The target is HMPREF9473_03149, a UPF0145 protein from Hungatella hathewayi.

Target sequence: MECCLCKKNQSKWISDYPLYFGNSELRVCTDCHRKLEIINERQPNGNIEKEISFFSDLLKNNIITDDNAVRYMTEVLRICNEGGTVFEAQHNIYEQELSEKNSKLRQIVVTSGYNVEGYEIKQYIDIISTEIVLGMGVINGLFAELSNITGTQSTALSKKLKEARKEVVDQLREEAIEIKANAIIGVDIDYTMFGDTMVAVIATGTAVVIDKISQS

Starting binder, a 66-residue minibinder: QSRSEEEKLRKEFDAAFKKYKKLKAALEKADDDGDDDDDGEDLRDEIKKVMKLMYKIMKKFNKLQQ

Modelled complex:
Amino acid sequence: MECCLCKKNQSKWISDYPLYFGNSELRVCTDCHRKLEIINERQPNGNIEKEISFFSDLLKNNIITDDNAVRYMTEVLRICNEGGTVFEAQHNIYEQELSEKNSKLRQIVVTSGYNVEGYEIKQYIDIISTEIVLGMGVINGLFAELSNITGTQSTALSKKLKEARKEVVDQLREEAIEIKANAIIGVDIDYTMFGDTMVAVIATGTAVVIDKISQS
Amino acid sequence: QSRSEEEKLRKEFDAAFKKYKKLKAALEKADDDGDDDDDGEDLRDEIKKVMKLMYKIMKKFNKLQQ
Repeated sequence: MECCLCKKNQSKWISDYPLYFGNSELRVCTDCHRKLEIINERQPNGNIEKEISFFSDLLKNNIITDDNAVRYMTEVLRICNEGGTVFEAQHNIYEQELSEKNSKLRQIVVTSGYNVEGYEIKQYIDIISTEIVLGMGVINGLFAELSNITGTQSTALSKKLKEARKEVVDQLREEAIEIKANAIIGVDIDYTMFGDTMVAVIATGTAVVIDKISQS
Repeated sequence: QSRSEEEKLRKEFDAAFKKYKKLKAALEKADDDGDDDDDGEDLRDEIKKVMKLMYKIMKKFNKLQQ
């Protein structure tokens, strides 16, 4: 395997390591992994100048080429200059990736209407749907508590249904992104109860591409 | 199944990271409060244990994505 940082080829008989959580493609050799461990062990007040200089040279000389590896190691060097650790840099990158995903989700226009004012539909892509089922254990627990007949227990069920509604709409946005839509029209949310024991929350809509209407 | 195990490992990693940060903060506080090397040594041992756990979780997660 080739190290994503130093580009050294390491025998497949020697264990390699992930660069950071959640990316199986970025593998590091034993030597680079050990340098990252030393930073995590010795910070905030330890001597890590050799390790920092080594990785800084890899960035400066364009040895690290993968865009995600460059982004990650740039954050590592920034955080370590402030006395932080590699795990803190990893957490920051994770939070950035999550924020970027959530920002993309929020950019998807969702409406129960069939048009978006000020926009024209350029393409109808597909009908999409998502669902969440609240299982018998959750519902039975809520009904057992309702045998005491309090308003707070009714509020608890309503809160769980509201959370499920938000989740199915976000899943609908995720599906729209996968098929390259930027809006979902005709969104309908159904709640289906099966006796006292099960609730399904279902969202459907039409994934489309919309563009602003030109005013030139 | 694989997606459920990935979510479980992510939650375990996040919990370990929170513990790691608490231990690092406690270590800095112990160093600031004077020369209590016994408390600092115990904290360093706990940090190493959490680091080993975090690397183990990372390895497991990356195997599931292959």

The site combines a target loop carrying P18, F21, G22 and S24 with a helical surface that includes F87, E88, Q90, H91, Y94 and E95, flanked by N40 and E41. The binder meets it with two helices. All structures and binding effects here, however plausible, are computed rather than measured.

Each round mutates the parent sequence, meaning the best binder so far, and is judged against it.

## Round 1: R10Y and Q65V

R10, in the binder's first helix, rests against target F21 and Y94. Q65, at the end of the second, hydrogen-bonds to the backbone of target G22 and S24. Through R10Y and Q65V together, predicted affinity for the target rises.

Y10 keeps both aromatic neighbors and adds a hydrogen bond to target E95. V65 lies against target P18 and S24, its backbone hydrogen-bonding to target R27. Closer packing at either position could explain the gain, so neither mutation gets sole credit. Both enter the parent sequence.

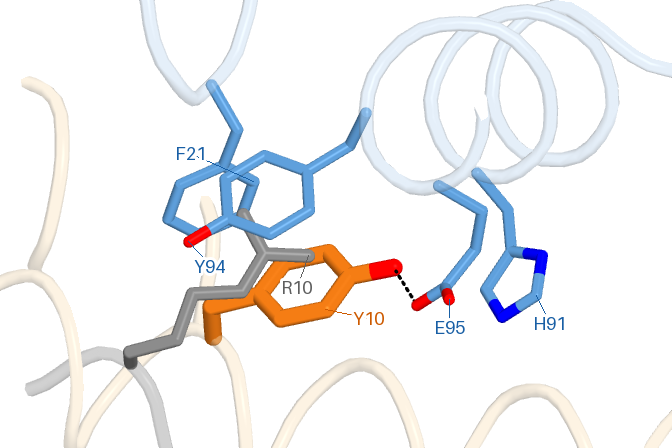
R10Y beside target F21, H91, Y94 and E95, with the old side chain gray, the new one orange and target residues blue. In every panel, a dashed line is a polar contact in that particular model; a bond that most other predictions lack is treated as absent in the text.

## Round 2: F17L and F61T

F17, in the first helix, contacts target E88 and H91, while F61, in the second, covers target P18, Y20 and F21. In the F17L/F61T variant, predicted recognition of the target is far poorer than in the parent sequence.

The binder shifts position. L17 keeps the old contacts and adds target F87, but T61 retains only target F21. Threonine is probably too small to cover the loop, although F17L may share the blame. Neither mutation is kept.

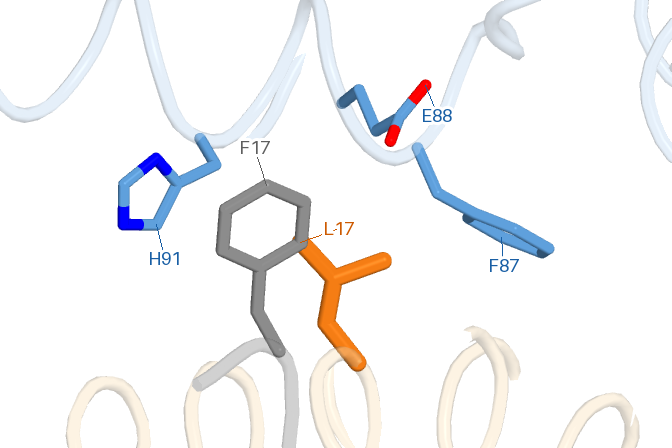
F17L with target F87, E88 and H91.

## Round 3: R3Q and Y10F

R3, near the binder's N-terminus, has no stable partner. Y10 sits against target F21, Y94 and E95 and hydrogen-bonds to the last. Of the parent sequence and the R3Q/Y10F variant, the better predicted binder is the parent, by a wide margin.

Q3 only grazes target K101 and E174. F10 keeps its neighbors and adds target H91, but has no hydroxyl to offer E95. Binder K21 also loses a salt bridge to target E88. The cost could come from the missing charge, the missing hydroxyl or these indirect changes, and the pair is dropped.

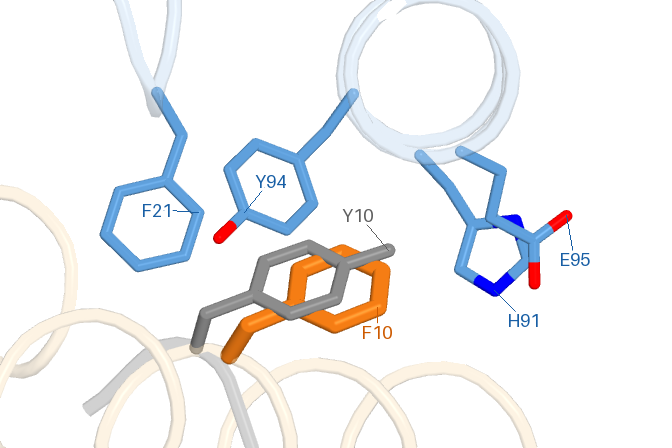
Y10F among target F21, H91, Y94 and E95.

## Round 4: E6Q and V65N

E6, early in the first helix, hydrogen-bonds to the backbone of target G22. V65 contacts target P18, S24 and R27. The model's verdict on E6Q with V65N is severely impaired binding.

The binder settles differently, with Q6 making no lasting contact and N65 just brushing target S24. Polar asparagine plausibly suits the proline surface less well than valine does, though the two mutations cannot be separated here. The parent sequence stands.

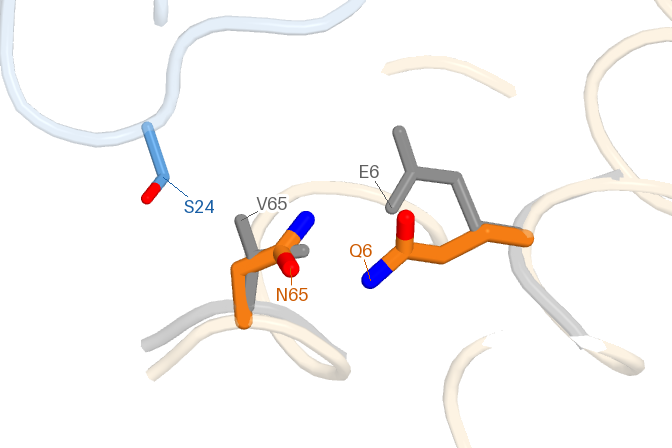
V65N and E6Q, with target S24 drawn and the old binder laid onto the new pose.

## Round 5: F13S

F13, in the first helix, nestles among target F21, F87 and H91. In terms of binding, F13S is expected to make the binder far inferior to the parent sequence.

S13 reaches only target F21, the binder moves, and binder D14 loses its hydrogen bond to target H91. A small polar side chain probably leaves a gap between the rings of the target's loop and helix. F13 stays.

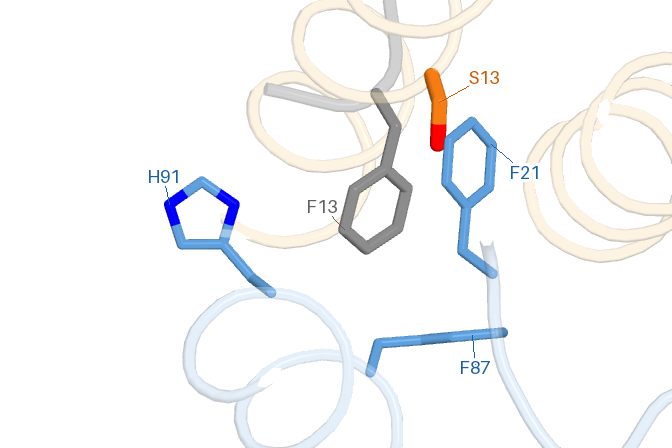
F13S with target F21, F87 and H91.

## Round 6: M58Q

M58, in the second helix, touches target F21, F87 and Q90. Introduced into this binder, M58Q is a predicted improvement for binding.

Q58 trades that packing for a hydrogen bond to target Q90. Elsewhere, binder Y20 gains a hydrogen bond to target E88, and binder Y55 switches its own from the backbone of target E37 to target N40. Glutamine is about as long as methionine, and its amide likely gives Q90 a polar partner that methionine could not. M58Q joins the parent sequence.

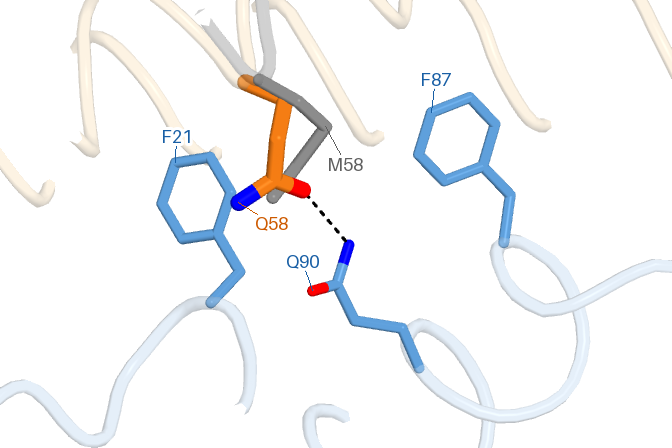
M58Q with target F21, F87 and Q90.

## Round 7: F61Y

Binder F61 now lies against P18 and F21 in the target loop. With F61Y, the binder's computed affinity for the target goes up.

Y61 preserves both contacts and adds a hydrogen bond to the backbone of target G22. Loops often leave backbone groups unpaired, and the hydroxyl appears to satisfy one while the ring continues to pack. F61Y is carried forward.

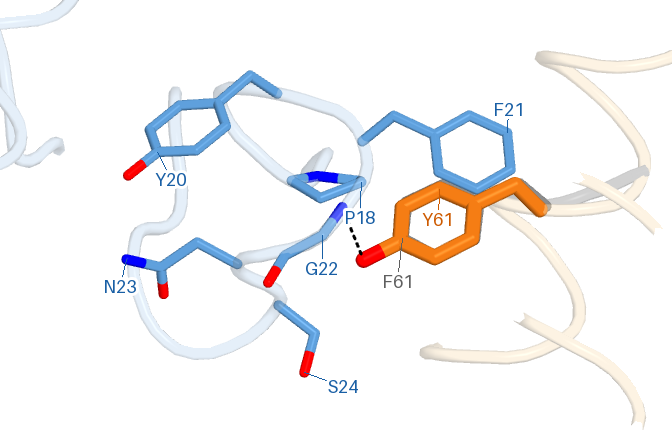
F61Y beside target P18, Y20, F21, G22, N23 and S24.

## Round 8: Y10R

Binder Y10 contacts target F21 and Y94 and hydrogen-bonds to target H91 and E95. In the Y10R variant, which restores the starting residue, modelled recognition of the target about equals that of the parent sequence.

R10 lies along the same two rings and hydrogen-bonds to the backbone of target F21 instead. Either side chain seems able to combine packing with a polar contact. The bond to E95 is therefore dispensable in this setting, which hints that Q65V mattered in round 1 and cautions against blaming round 3 on that bond alone. Y10 is retained.

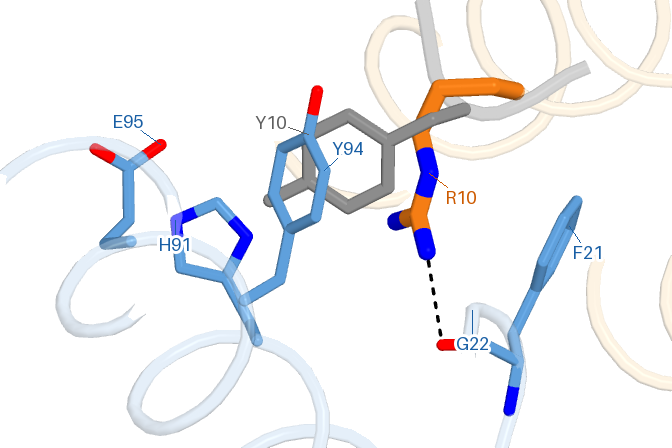
Y10R with target F21, G22, H91, Y94 and E95.

## Round 9: V50Y

V50, in the binder's second helix, makes no consistent contact with the target. Between the parent sequence and the V50Y variant, the prediction favors neither.

Y50 finds no partner either, so the added ring presumably lies too far from the target to help. The mutation is not adopted.

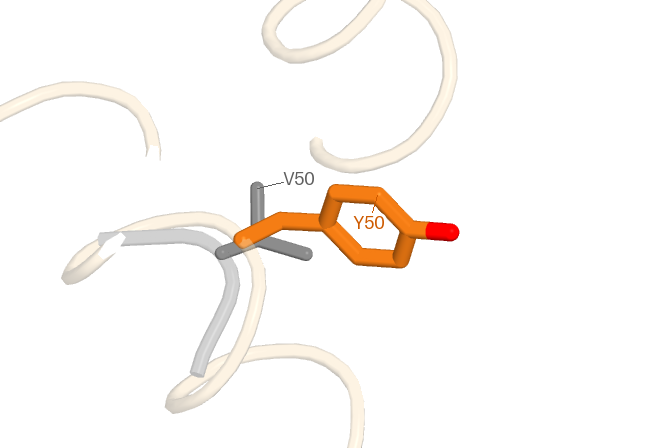
V50Y, with no target residue close enough to be drawn.

## Round 10: Y20W

Binder Y20, in the first helix, lightly touches target T85 and E88. Model output for Y20W shows essentially unaltered binding.

W20 rests more fully on both residues, but binder K21 and K24 lose their salt bridges to target E88. The changes may cancel, or this edge of the interface may simply contribute little. Y20 remains.

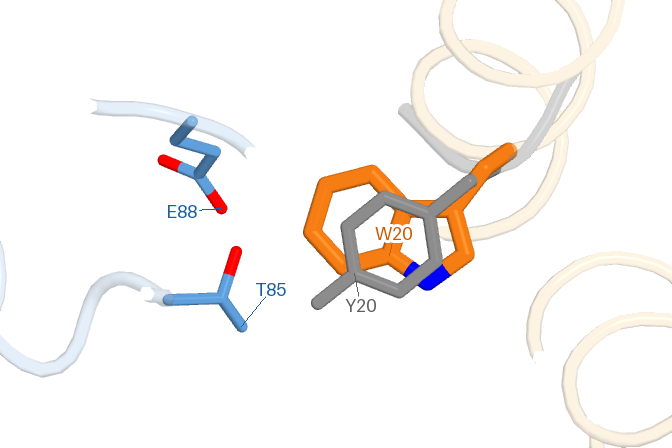
Y20W with target T85 and E88.

## Round 11: Q66S

Q66, the binder's last residue, skims target S15 and R27. For binding, Q66S presumably leaves the binder on par with the parent sequence.

S66 keeps only a faint contact with target R27. A chain end so loosely engaged probably has little to lose by shortening its side chain. The parent sequence is unchanged.

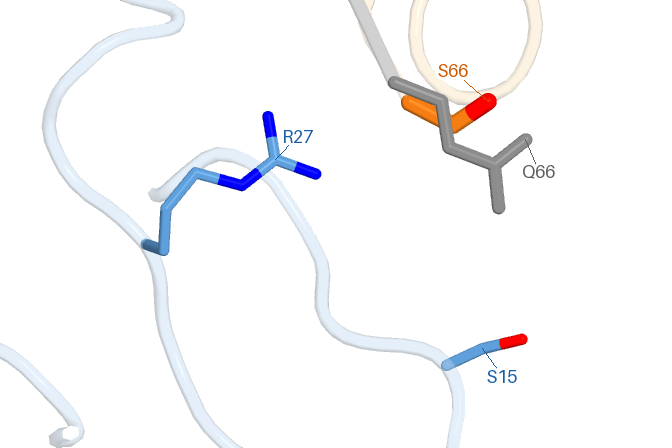
Q66S with target S15 and R27.

## Round 12: Y61M

Binder Y61 covers target P18 and F21 and hydrogen-bonds to the backbone of target G22. Introducing Y61M is predicted to be a major setback for binding.

M61 holds on to target F21 alone, and binder Q58 loses its bond to target Q90. Together with rounds 2 and 7, this suggests that hydrophobicity is not enough: the loop favors a ring that reaches both P18 and F21, ideally with a hydroxyl. Y61 stays.

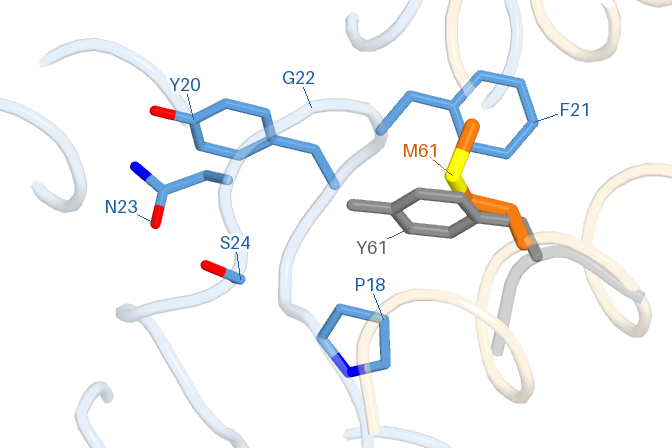
Y61M beside target P18, Y20, F21, G22, N23 and S24.

## Round 13: Y20Q

Binder Y20 again starts in marginal contact with target T85 and E88. When the binder is modified through Y20Q, its predicted affinity holds steady.

Q20 has no persistent contact, and the same two lysine salt bridges to target E88 disappear. Since tyrosine, tryptophan and glutamine fare alike, neither this position nor those bridges seem to bear much load. Y20Q is set aside.

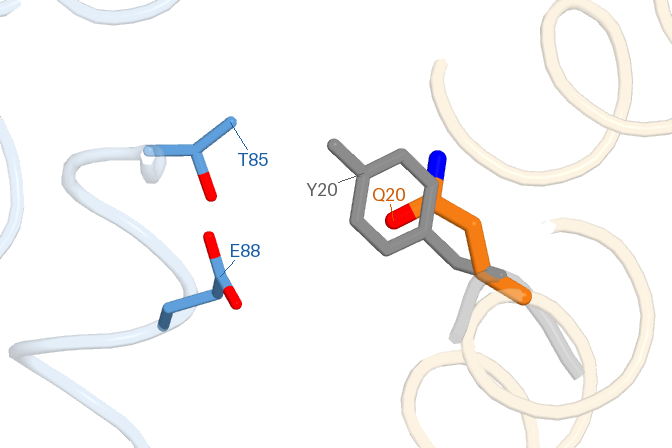
Y20Q with target T85 and E88.

## Round 14: F13L and M51N

In the current parent sequence, F13 and M51 both contact target F87, one from each binder helix. In the F13L/M51N variant, computed recognition of the target is about level with the parent's.

L13 leans on target F21 instead, and N51 scarcely reaches F87. Leucine may supply the nonpolar bulk that serine lacked in round 5, while binder M54 and Y55 still cover F87. Compensation between the mutations cannot be excluded, and neither is kept.

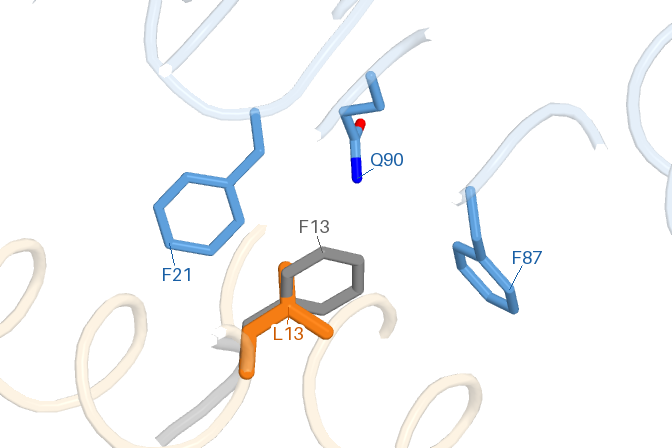
F13L with target F21, F87 and Q90.

## Round 15: E6D

Binder E6 now makes only glancing contact with target F21, G22 and Y94. Of the parent sequence and the E6D variant, neither is predicted to bind better.

The shorter D6 keeps its charge and just grazes target F21. The position appears peripheral, which points tentatively to V65N in round 4, although that round also removed the charge at position 6. E6 stays.

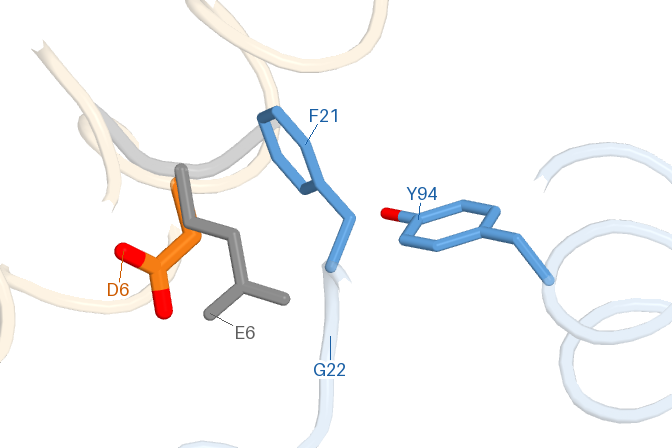
E6D with target F21, G22 and Y94.

## What the target favors

The best design overall comes from round 7 and carries R10Y, M58Q, F61Y and Q65V. It is predicted to bind far better than the starting binder, with a confidently modelled interface.

Final sequence: QSRSEEEKLYKEFDAAFKKYKKLKAALEKADDDGDDDDDGEDLRDEIKKVMKLMYKIQKKYNKLVQ

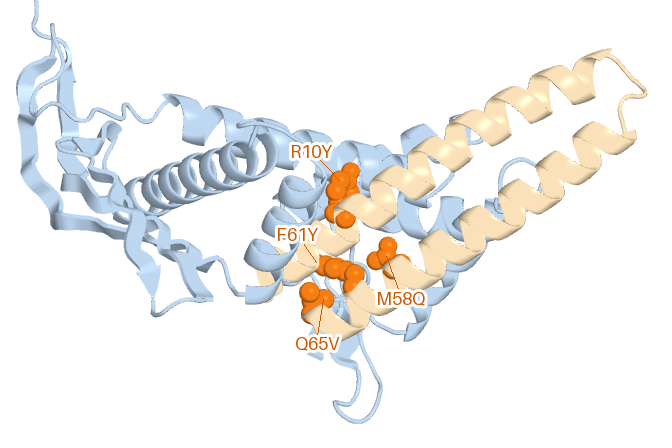
The final complex, with the target pale blue, the binder pale orange and side chains that differ from the start as orange spheres.

The predictions favor a binder that covers the target loop around P18 and F21 and offers well-placed hydrogen bonds. The clearest preferences are tyrosine at binder position 61, which packs against the loop and bonds to the backbone of target G22, and glutamine at 58, paired with target Q90. Valine at 65 looks well suited to target P18 and S24, though it is never tested alone. Position 13 favors nonpolar bulk, as phenylalanine or perhaps leucine, and position 10 accepts tyrosine or arginine against target F21 and Y94.

Binder F17, M54 and Y55 complete the contact with the target's helices but are not individually tested. The substitutions tried at binder positions 20, 50 and 66, along with E6D, make little predicted difference. The predictions argue against serine at 13 and against losing the ring at 61, and also disfavor the pairs F17L/F61T, R3Q/Y10F and E6Q/V65N.